Biochemist: What are the two sequences?

Structural biologist: The target is a DUF4376 domain-containing protein from Rhizobiaceae: MDIYNYHPDGGEYLGVSAADPDPLNSGAHLAPAFSTIIPPPDEREGFVRRFVDGAWGYSPEGEDETPPTEEPVVSVTMVSAELDRRLALGFDYNFGDERGTHHFGTTPQDMKRWTEEVTPLSQAYINMGQPGGRIGIKTETGPVFVTAAEWQLILLAAGAHRQPIYQAYFTLKDMAPIPADFATNPAYWP

The starting binder is a nanobody, numbered sequentially along its chain: QVQLVESGGGLAKPGGSLRLSCVATGTIISFGDTGWYRQAPGKDRELVAEIDFDDDTNYADSVKGRFTISRDDAKNAVYLQMSDLKSEDTAVYYCNIDFSGFAGFYVDNADYWGQGTRVTVSS

This is the structural model for those sequences.
């Protein structure tokens, strides 16, 4: 399958190549960045062919093909990485008793253990009419022992902690342009 | 930080009585199995009495009928009432809470110990 390559700065046609087969989908192909399956129009004297806004067009030769030097453009991928970093920082939970306050880790490994082991056990206790069932949890501030019912409250607190972080990500990723200080400006995050 | 603080030890005469107390901080004492152990000079530490989360008790044969364990959840404390004391009861008594018998998934240490209180029984 032919793909048509274009320069990332200004879209000038660079030539044709073959698309790689998609290893996950038989008969499908992968399109690299800065390429299209739309063929360029015929070459025209005095013009260069450019792919801009999803379409080919002609620009006169000698038009400035070097865009002004620009600050790095913030991508949605960069904002997604910042979202993941913030979601992994954990949160404080105050038990209001002799246990005090603990910092619950929310790294991918913590979330895997929550999903595979802790939450199903809590739910099993509750389903068996045993909301006082006891579960041991390792936190960043040491081990703590909780009831199955308390685990449900901790899950709600985790959701309340994470929801505003997701909302900040959703708001930022739709900005045009995404602010260069998105990661460090506290006004964007809860 | 889980801490267990024992008190109530001291000197007693044979046939006398003492009451040991253990107050916990950093955990809920009724969530685990709690108990008293003792260690006499030159001997291994041994179980004296244990009370589990359902209030079931277990005693060493050497203290049955003489010692009583109890727990006060409001004070976050466990007690050992010792009566009819014998010279063989001379030891350092340690409070313990043990969570290892429960569905604990992520703890490196499932039991905690106090620093001990000395009991001496002599004429």
């Amino acid at each position: 399958m032919d793909i048509y390559n274009y320069h990332p700065d200004g879209g000038e046609y660079l030539g044709v190549s073959a698309a790689d087969p998609d290893p996950l989908n038989s008969g499908a192909h992968l399109a690299p960045a800065f390429s299209t399956i739309i063929p360029p129009p015929d070459e025209r004297e005095g013009f260069v062919r450019r792919f801009v806004d999803g379409a080919w067009g002609y620009s006169p030769e000698g038009e400035d093909e070097t865009p002004p030097t620009e600050e790095p453009v913030v991508s949605v991928t960069m904002v997604s990485a910042e979202l993941d970093r913030r979601l992994a920082l954990g949160f404080d939970y105050n038990f209001g008793d002799e246990r005090g306050t603990h910092h619950f880790g929310t790294t991918p490994q913590d979330m895997k253990r929550w999903t595979e082991e802790v939450t199903p056990l809590s739910q099993a206790y509750i389903n068996m009419g045993q909301p006082g069932g006891r579960i041991g949890i390792k936190t960043e501030t040491g081990p703590v022992f909780v009831t199955a019912a308390e685990w449900q409250l901790i899950l709600l607190a985790a959701g309340a902690h994470r929801q505003p972080i997701y909302q900040a990500y959703f708001t930022l990723k739709d900005m045009a342009p995404i602010p260069a200080d998105f990661a460090t400006n506290p006004a964007y995050w809860p | 930080q889980v801490q267990l603080v024992e008190s109530g030890g001291g000197l007693a005469k044979p046939g006398g009585s003492l009451r040991l107390s253990c107050v916990a901080t950093g955990t809920i004492i009724s969530f685990g199995d709690t108990g008293w152990y003792r260690q006499a000079p030159g001997k291994d530490r041994e179980l004296v009495a244990e009370i589990d989360f359902d209030d079931d008790t277990n005693y060493a044969d050497s203290v049955k009928g003489r010692f009583t364990i109890s727990r006060d959840d409001a004070k976050n404390a466990v007690y050992l009432q010792m009566s009819d004391l014998k010279s063989e009861d001379t030891a350092v008594y340690y409070c313990n809470i043990d969570f290892s018998g429960f569905a604990g998934f992520y703890v490196d240490n499932a039991d905690y110990w106090g620093q001990g209180t000395r009991v001496t029984v002599s004429s």

Biochemist: Where do they meet?

Structural biologist: The binder's CDR1 lies against the target's Asp97–Arg99 loop and reaches its strands around Arg134 and Phe145. CDR2 touches Arg134, while CDR3 covers those strands and a helical surface including Glu117, Val118 and Leu121. All structures and binding outcomes here are computed, with none measured. Each candidate is compared with the parent, the best design so far.

Biochemist: What comes of p.Ala103Pro, p.Phe105Asn and p.Ala110Ile in CDR3?

Structural biologist: Together they are predicted to strengthen binding, so this becomes the parent. Ala103 only grazed the target, whereas Pro103 rests on its Leu121 and makes a backbone hydrogen bond with Gly136. Asn105 trades phenylalanine's Glu117 and Leu121 contacts for Val118, keeps a backbone bond to Gly136 and adds a hydrogen bond to Lys138's backbone. Ile110 reaches the target's Pro143 and Phe145, which binder Val107 leaves. No single swap can be credited.

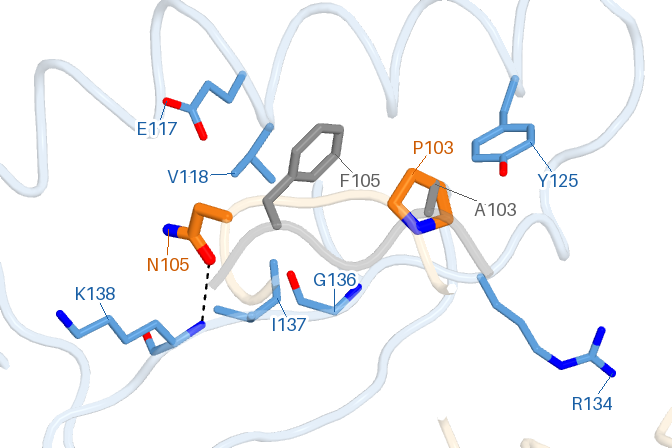
The p.Phe105Asn and p.Ala103Pro swaps, with old side chains gray, new ones orange and target residues, including Val118, Gly136 and Lys138, blue. The close-ups each come from a single predicted structure, whose polar contacts are dashed; some don't hold up in repeat predictions, and the text doesn't count them.

Biochemist: And p.Phe99Leu, also in CDR3?

Structural biologist: Predicted affinity is far lower. The binder's Phe99 lay against the target's Phe145, and with leucine no reliable complex emerges. That suggests hydrophobicity alone cannot replace contact between two aromatic rings.

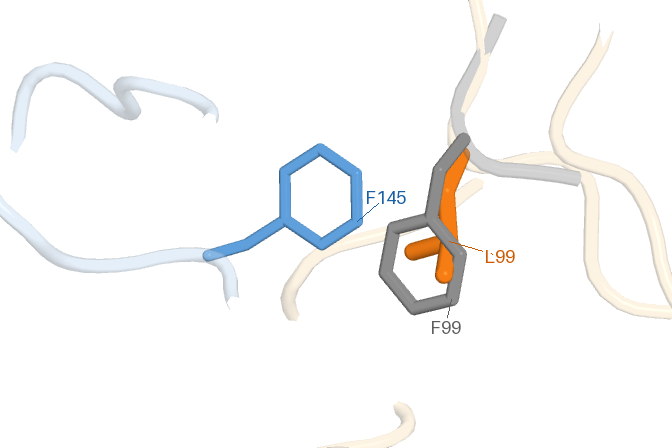
The p.Phe99Leu swap beside target Phe145.

Biochemist: How about p.Ile28Thr in CDR1, p.Phe53Tyr in CDR2 and p.Asn105Phe?

Structural biologist: They are expected to hurt badly. In the parent, Ile28 touches the target's Asp97 and Arg99, Phe53 meets Arg134, and Asn105 bonds to Gly136 and Lys138. This candidate's placement is too uncertain to show which change matters.

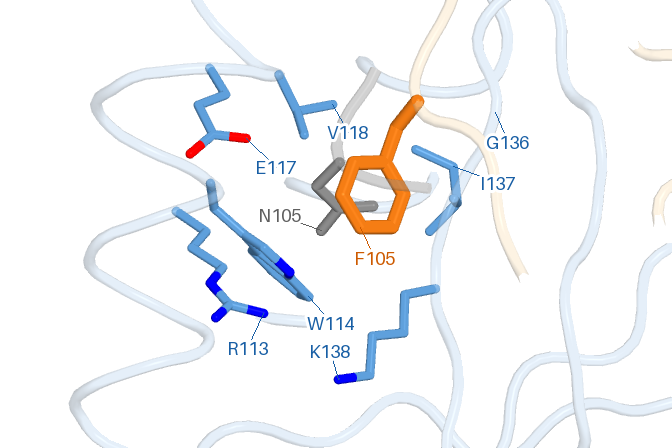
The p.Asn105Phe swap, laid onto the parent's pose, near target Val118, Gly136 and Lys138.

Biochemist: What about p.Gly26Asp in CDR1, with p.Gly104Lys and p.Asn105Asp?

Structural biologist: The set is predicted to weaken binding greatly, leaving no trustworthy pose. Gly26 had a backbone bond with the target's Glu98, and Gly104 skimmed Glu117 and Leu121. Possibly the loops need glycine's flexibility, or Asp105 misses asparagine's hydrogen-bond-donating amide.

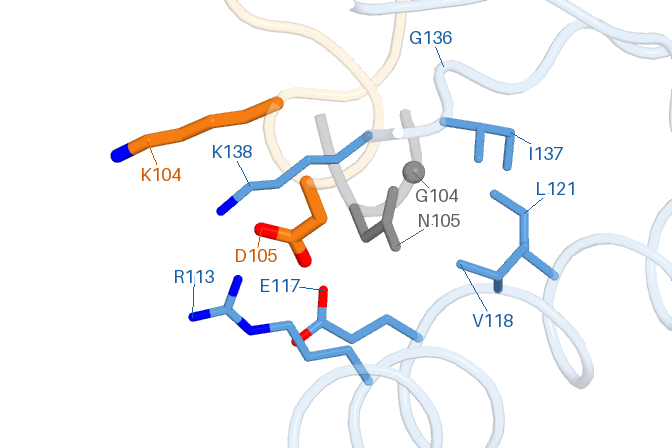
The p.Asn105Asp and p.Gly104Lys swaps, laid onto the parent's pose, near target Glu117, Leu121 and Lys138.

Biochemist: What does p.Phe99Pro do?

Structural biologist: It is predicted to be very harmful, and the binder cannot be placed with confidence. Proline removes the ring that met the target's Phe145 and may also distort CDR3.

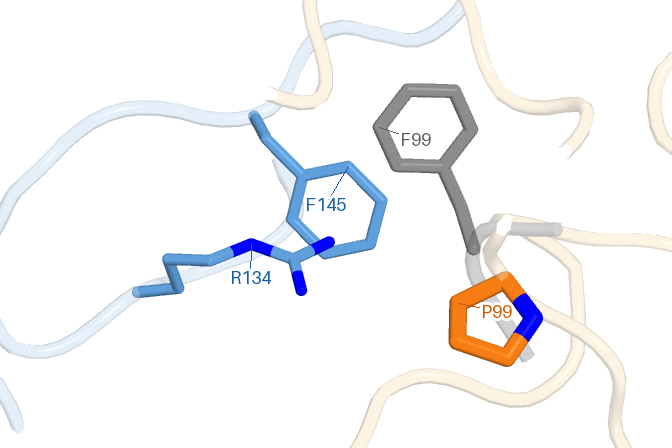
The p.Phe99Pro swap near target Arg134 and Phe145.

Biochemist: And p.Asn105Gly?

Structural biologist: Predicted affinity is lower. Glycine only brushes the target's Glu117, losing the Val118 contact and the bonds to Gly136 and Lys138. Binder Val107 settles against Gly136, Ile137 and Phe145, apparently without compensating.

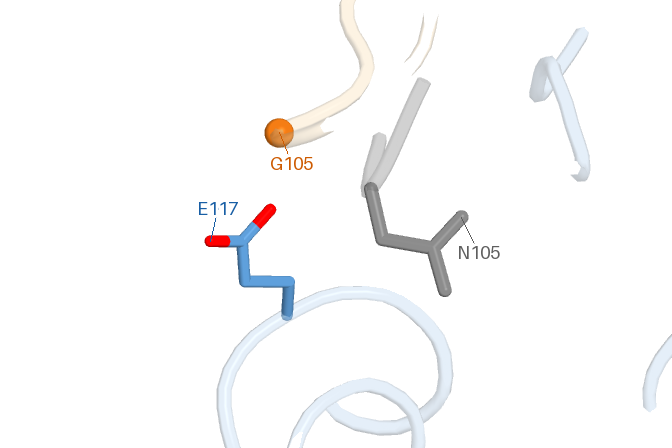
The p.Asn105Gly swap near target Glu117, with the parent laid onto the new pose.

Biochemist: What about p.Asn105Trp?

Structural biologist: That is expected to hurt. Tryptophan lies against the target's Arg113, Trp114 and Val118, but asparagine's hydrogen bonds disappear, as does binder Pro103's bond to Gly136. I infer that holding the strand is worth more here than extra helix contact.

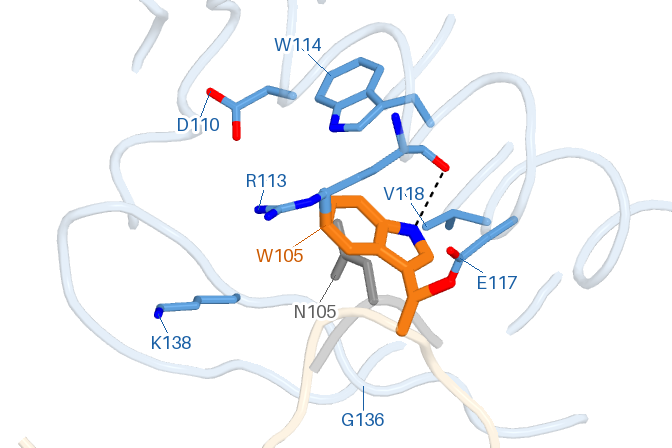
The p.Asn105Trp swap among target Arg113, Trp114, Val118, Gly136 and Lys138.

Biochemist: How does p.Ile110Phe fare?

Structural biologist: Predicted affinity is about the same, and the parent stays. Phe110 gives up isoleucine's hold on the target's Pro143 and Phe145, and the pose shifts. Binder Gly104 takes over the Gly136 bond from Pro103, and Phe102 reaches the target's Ile135, so gains may offset losses.

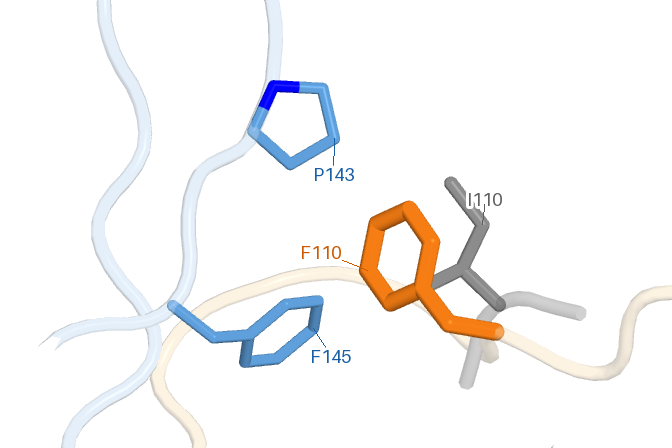
The p.Ile110Phe swap with target Pro143 and Phe145.

Biochemist: And p.Phe102Ile in CDR3?

Structural biologist: This swap is predicted to strengthen binding and is carried into the new parent. Isoleucine keeps phenylalanine's contacts with the target's Arg134 and Phe145 and adds Ile135. Binder Phe31 also regains a backbone bond to Arg134 that the starting design had. The compact, branched side chain probably fits the strand more closely.

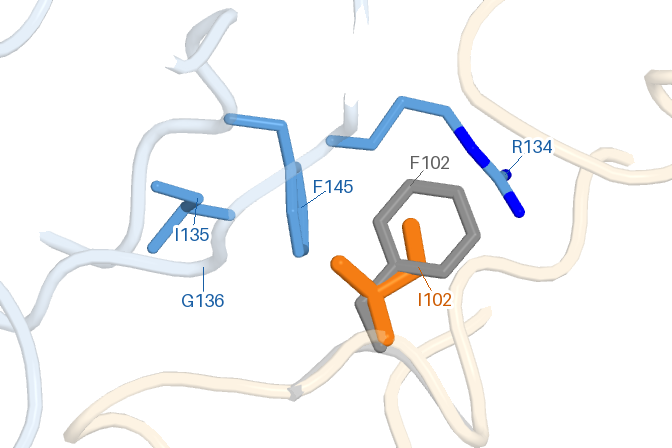
The p.Phe102Ile swap with target Arg134, Ile135 and Phe145.

Biochemist: What happens with p.Ile28Gln?

Structural biologist: It is predicted to be harmless but no real help, so Ile28 stays. Glutamine preserves the contacts with the target's Asp97 and Arg99, and both it and binder Thr27 bond to Glu98's backbone. Perhaps those bonds merely replace bonds to water.

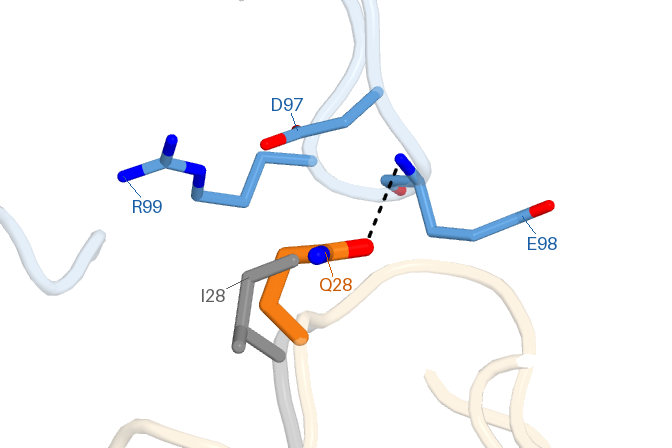
The p.Ile28Gln swap beside target Asp97, Glu98 and Arg99.

Biochemist: And p.Phe99Trp?

Structural biologist: It is predicted to weaken binding. Tryptophan still meets the target's Phe145, so the contacts don't explain why. Yet it fares less badly than leucine or proline did, suggesting a preference for an aromatic ring of phenylalanine's size.

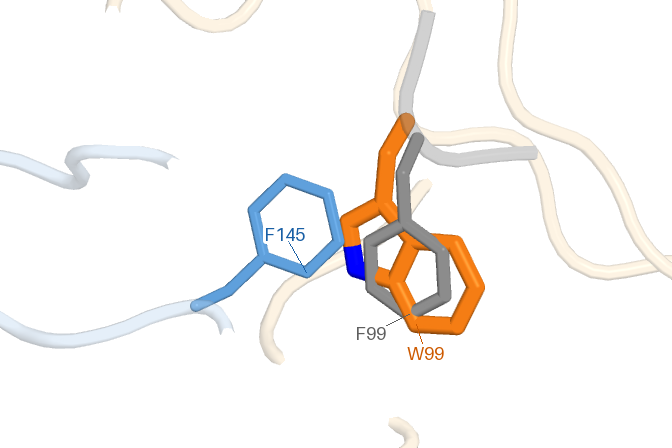
The p.Phe99Trp swap beside target Phe145.

Biochemist: What of p.Thr27Ile, p.Pro103Val and p.Asn105Thr?

Structural biologist: Predicted affinity falls. Ile27, like threonine, hardly reaches the target. Val103 loses proline's Gly136 bond and only skims Leu121, while Thr105 keeps Val118 but loses the bonds to Gly136 and Lys138. A looser hold on that strand is plausibly the cause, though the swaps aren't separated.

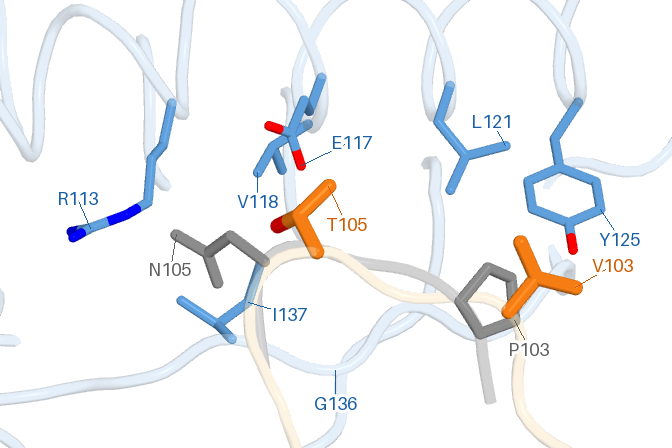
The p.Asn105Thr and p.Pro103Val swaps near target Val118, Leu121 and Gly136.

Biochemist: How about p.Ile28Leu, p.Ile102Leu and p.Gly104Asp?

Structural biologist: The combination is expected to hurt. Leu28 keeps isoleucine's contacts, but Leu102 loses the target's Ile135, and Asp104 lacks even glycine's light touch. Either side-chain shape at 102 or a negative charge near the target's Glu117 could be responsible.

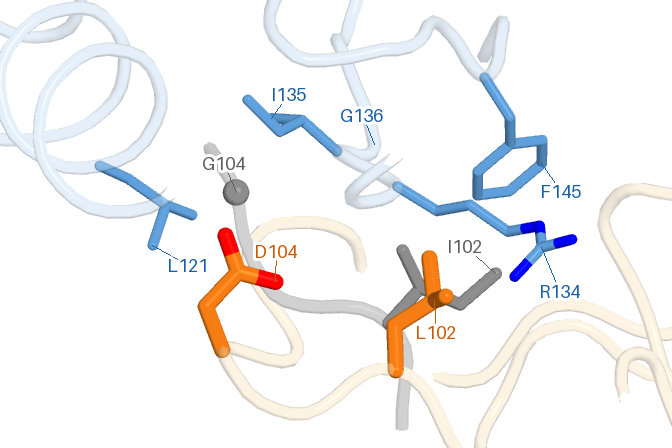
The p.Ile102Leu and p.Gly104Asp swaps near target Leu121, Arg134, Ile135 and Phe145.

Biochemist: And p.Thr27Lys, p.Ile28Arg and p.Phe99Leu?

Structural biologist: Predicted affinity is much lower, with no dependable binding arrangement. The positive charges might suit the target's Asp97 and Glu98 or repel its Arg99. We can't tell, since p.Phe99Leu alone was already predicted to be very harmful.

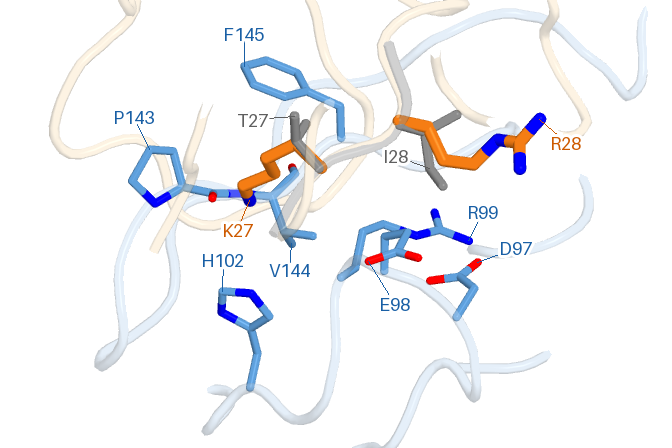
The p.Ile28Arg and p.Thr27Lys swaps, laid onto the parent's pose, near target Asp97, Glu98 and Arg99.

Biochemist: What about p.Phe99Asp, p.Pro103Ala and p.Ile110Leu?

Structural biologist: They are predicted to weaken binding sharply, and the pose is unresolved. The original residues met the target's Phe145, Leu121 and Pro143. Given the earlier swaps at 99, I suspect putting a charge against Phe145, but it isn't isolated.

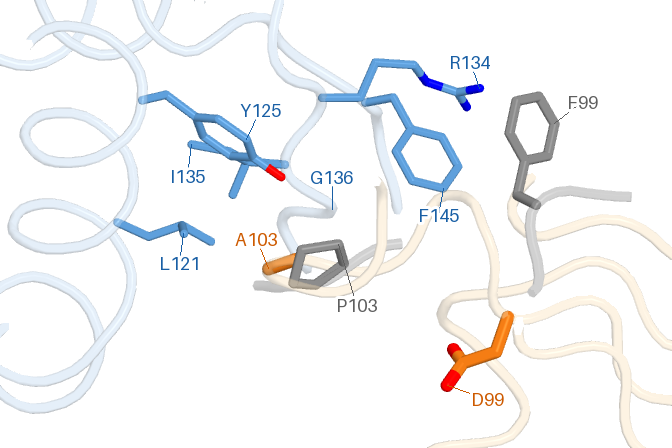
The p.Pro103Ala and p.Phe99Asp swaps near target Leu121, Gly136 and Phe145.

Biochemist: And p.Ile28Ser and p.Phe31Gly in CDR1, with p.Tyr106His in CDR3?

Structural biologist: These are expected to hurt greatly. Ser28 loses the target's Asp97 and just grazes Arg99. Gly31 keeps the backbone bond to Arg134 but loses the ring's contacts with Phe145, Val146 and Thr147. His106 moves from Pro143 to Gly136 and Phe145, and binder Asp33 gains a salt bridge with Arg134. Those gains seem unable to replace CDR1's lost packing.

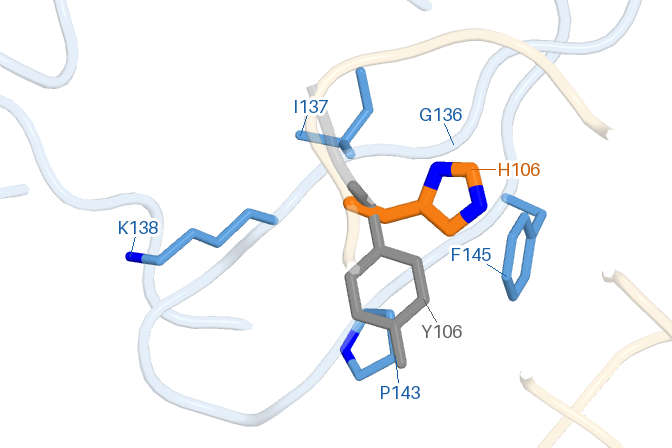
The p.Tyr106His swap near target Gly136, Pro143 and Phe145.

Biochemist: Which design is best overall?

Structural biologist: The one carrying p.Phe102Ile, p.Ala103Pro, p.Phe105Asn and p.Ala110Ile. Its predicted affinity is far higher than the starting design's, though its modelled interface is only moderately certain.

Its sequence is: QVQLVESGGGLAKPGGSLRLSCVATGTIISFGDTGWYRQAPGKDRELVAEIDFDDDTNYADSVKGRFTISRDDAKNAVYLQMSDLKSEDTAVYYCNIDFSGIPGNYVDNIDYWGQGTRVTVSS

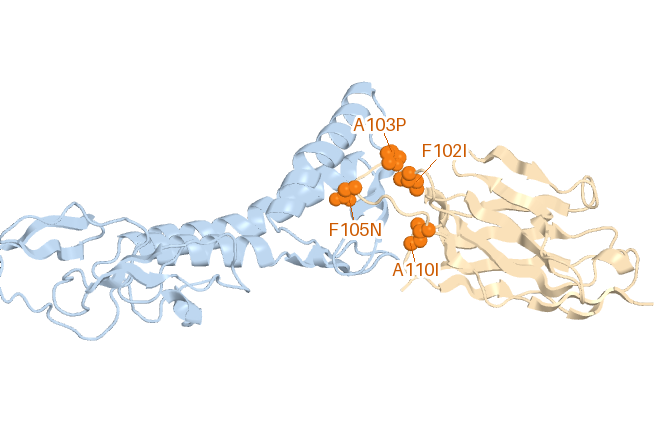
The final complex, with the target pale blue, the binder pale orange and side chains differing from the start as orange spheres.

Biochemist: So what does this target want from a binder?

Structural biologist: The predictions favor hydrophobic cover around the target's Phe145, plus hydrogen bonds to the backbone from Arg134 to Lys138. On the binder, that means phenylalanine at 99, branched isoleucine at 102, and asparagine at 105, whose small amide can bond to the strand. Pro103 against the target's Leu121 and Phe31 over Phe145–Thr147 also look worth keeping, although neither changes alone in any candidate. There is more latitude at 28, which accepts isoleucine or glutamine, and at 110, which accepts isoleucine or, with a shifted pose, phenylalanine.

The predictions argue against replacing Phe99, even with tryptophan, and against glycine or tryptophan at 105. On weaker evidence from combined swaps, they also discourage charges at 104 and shrinking CDR1's contacting side chains.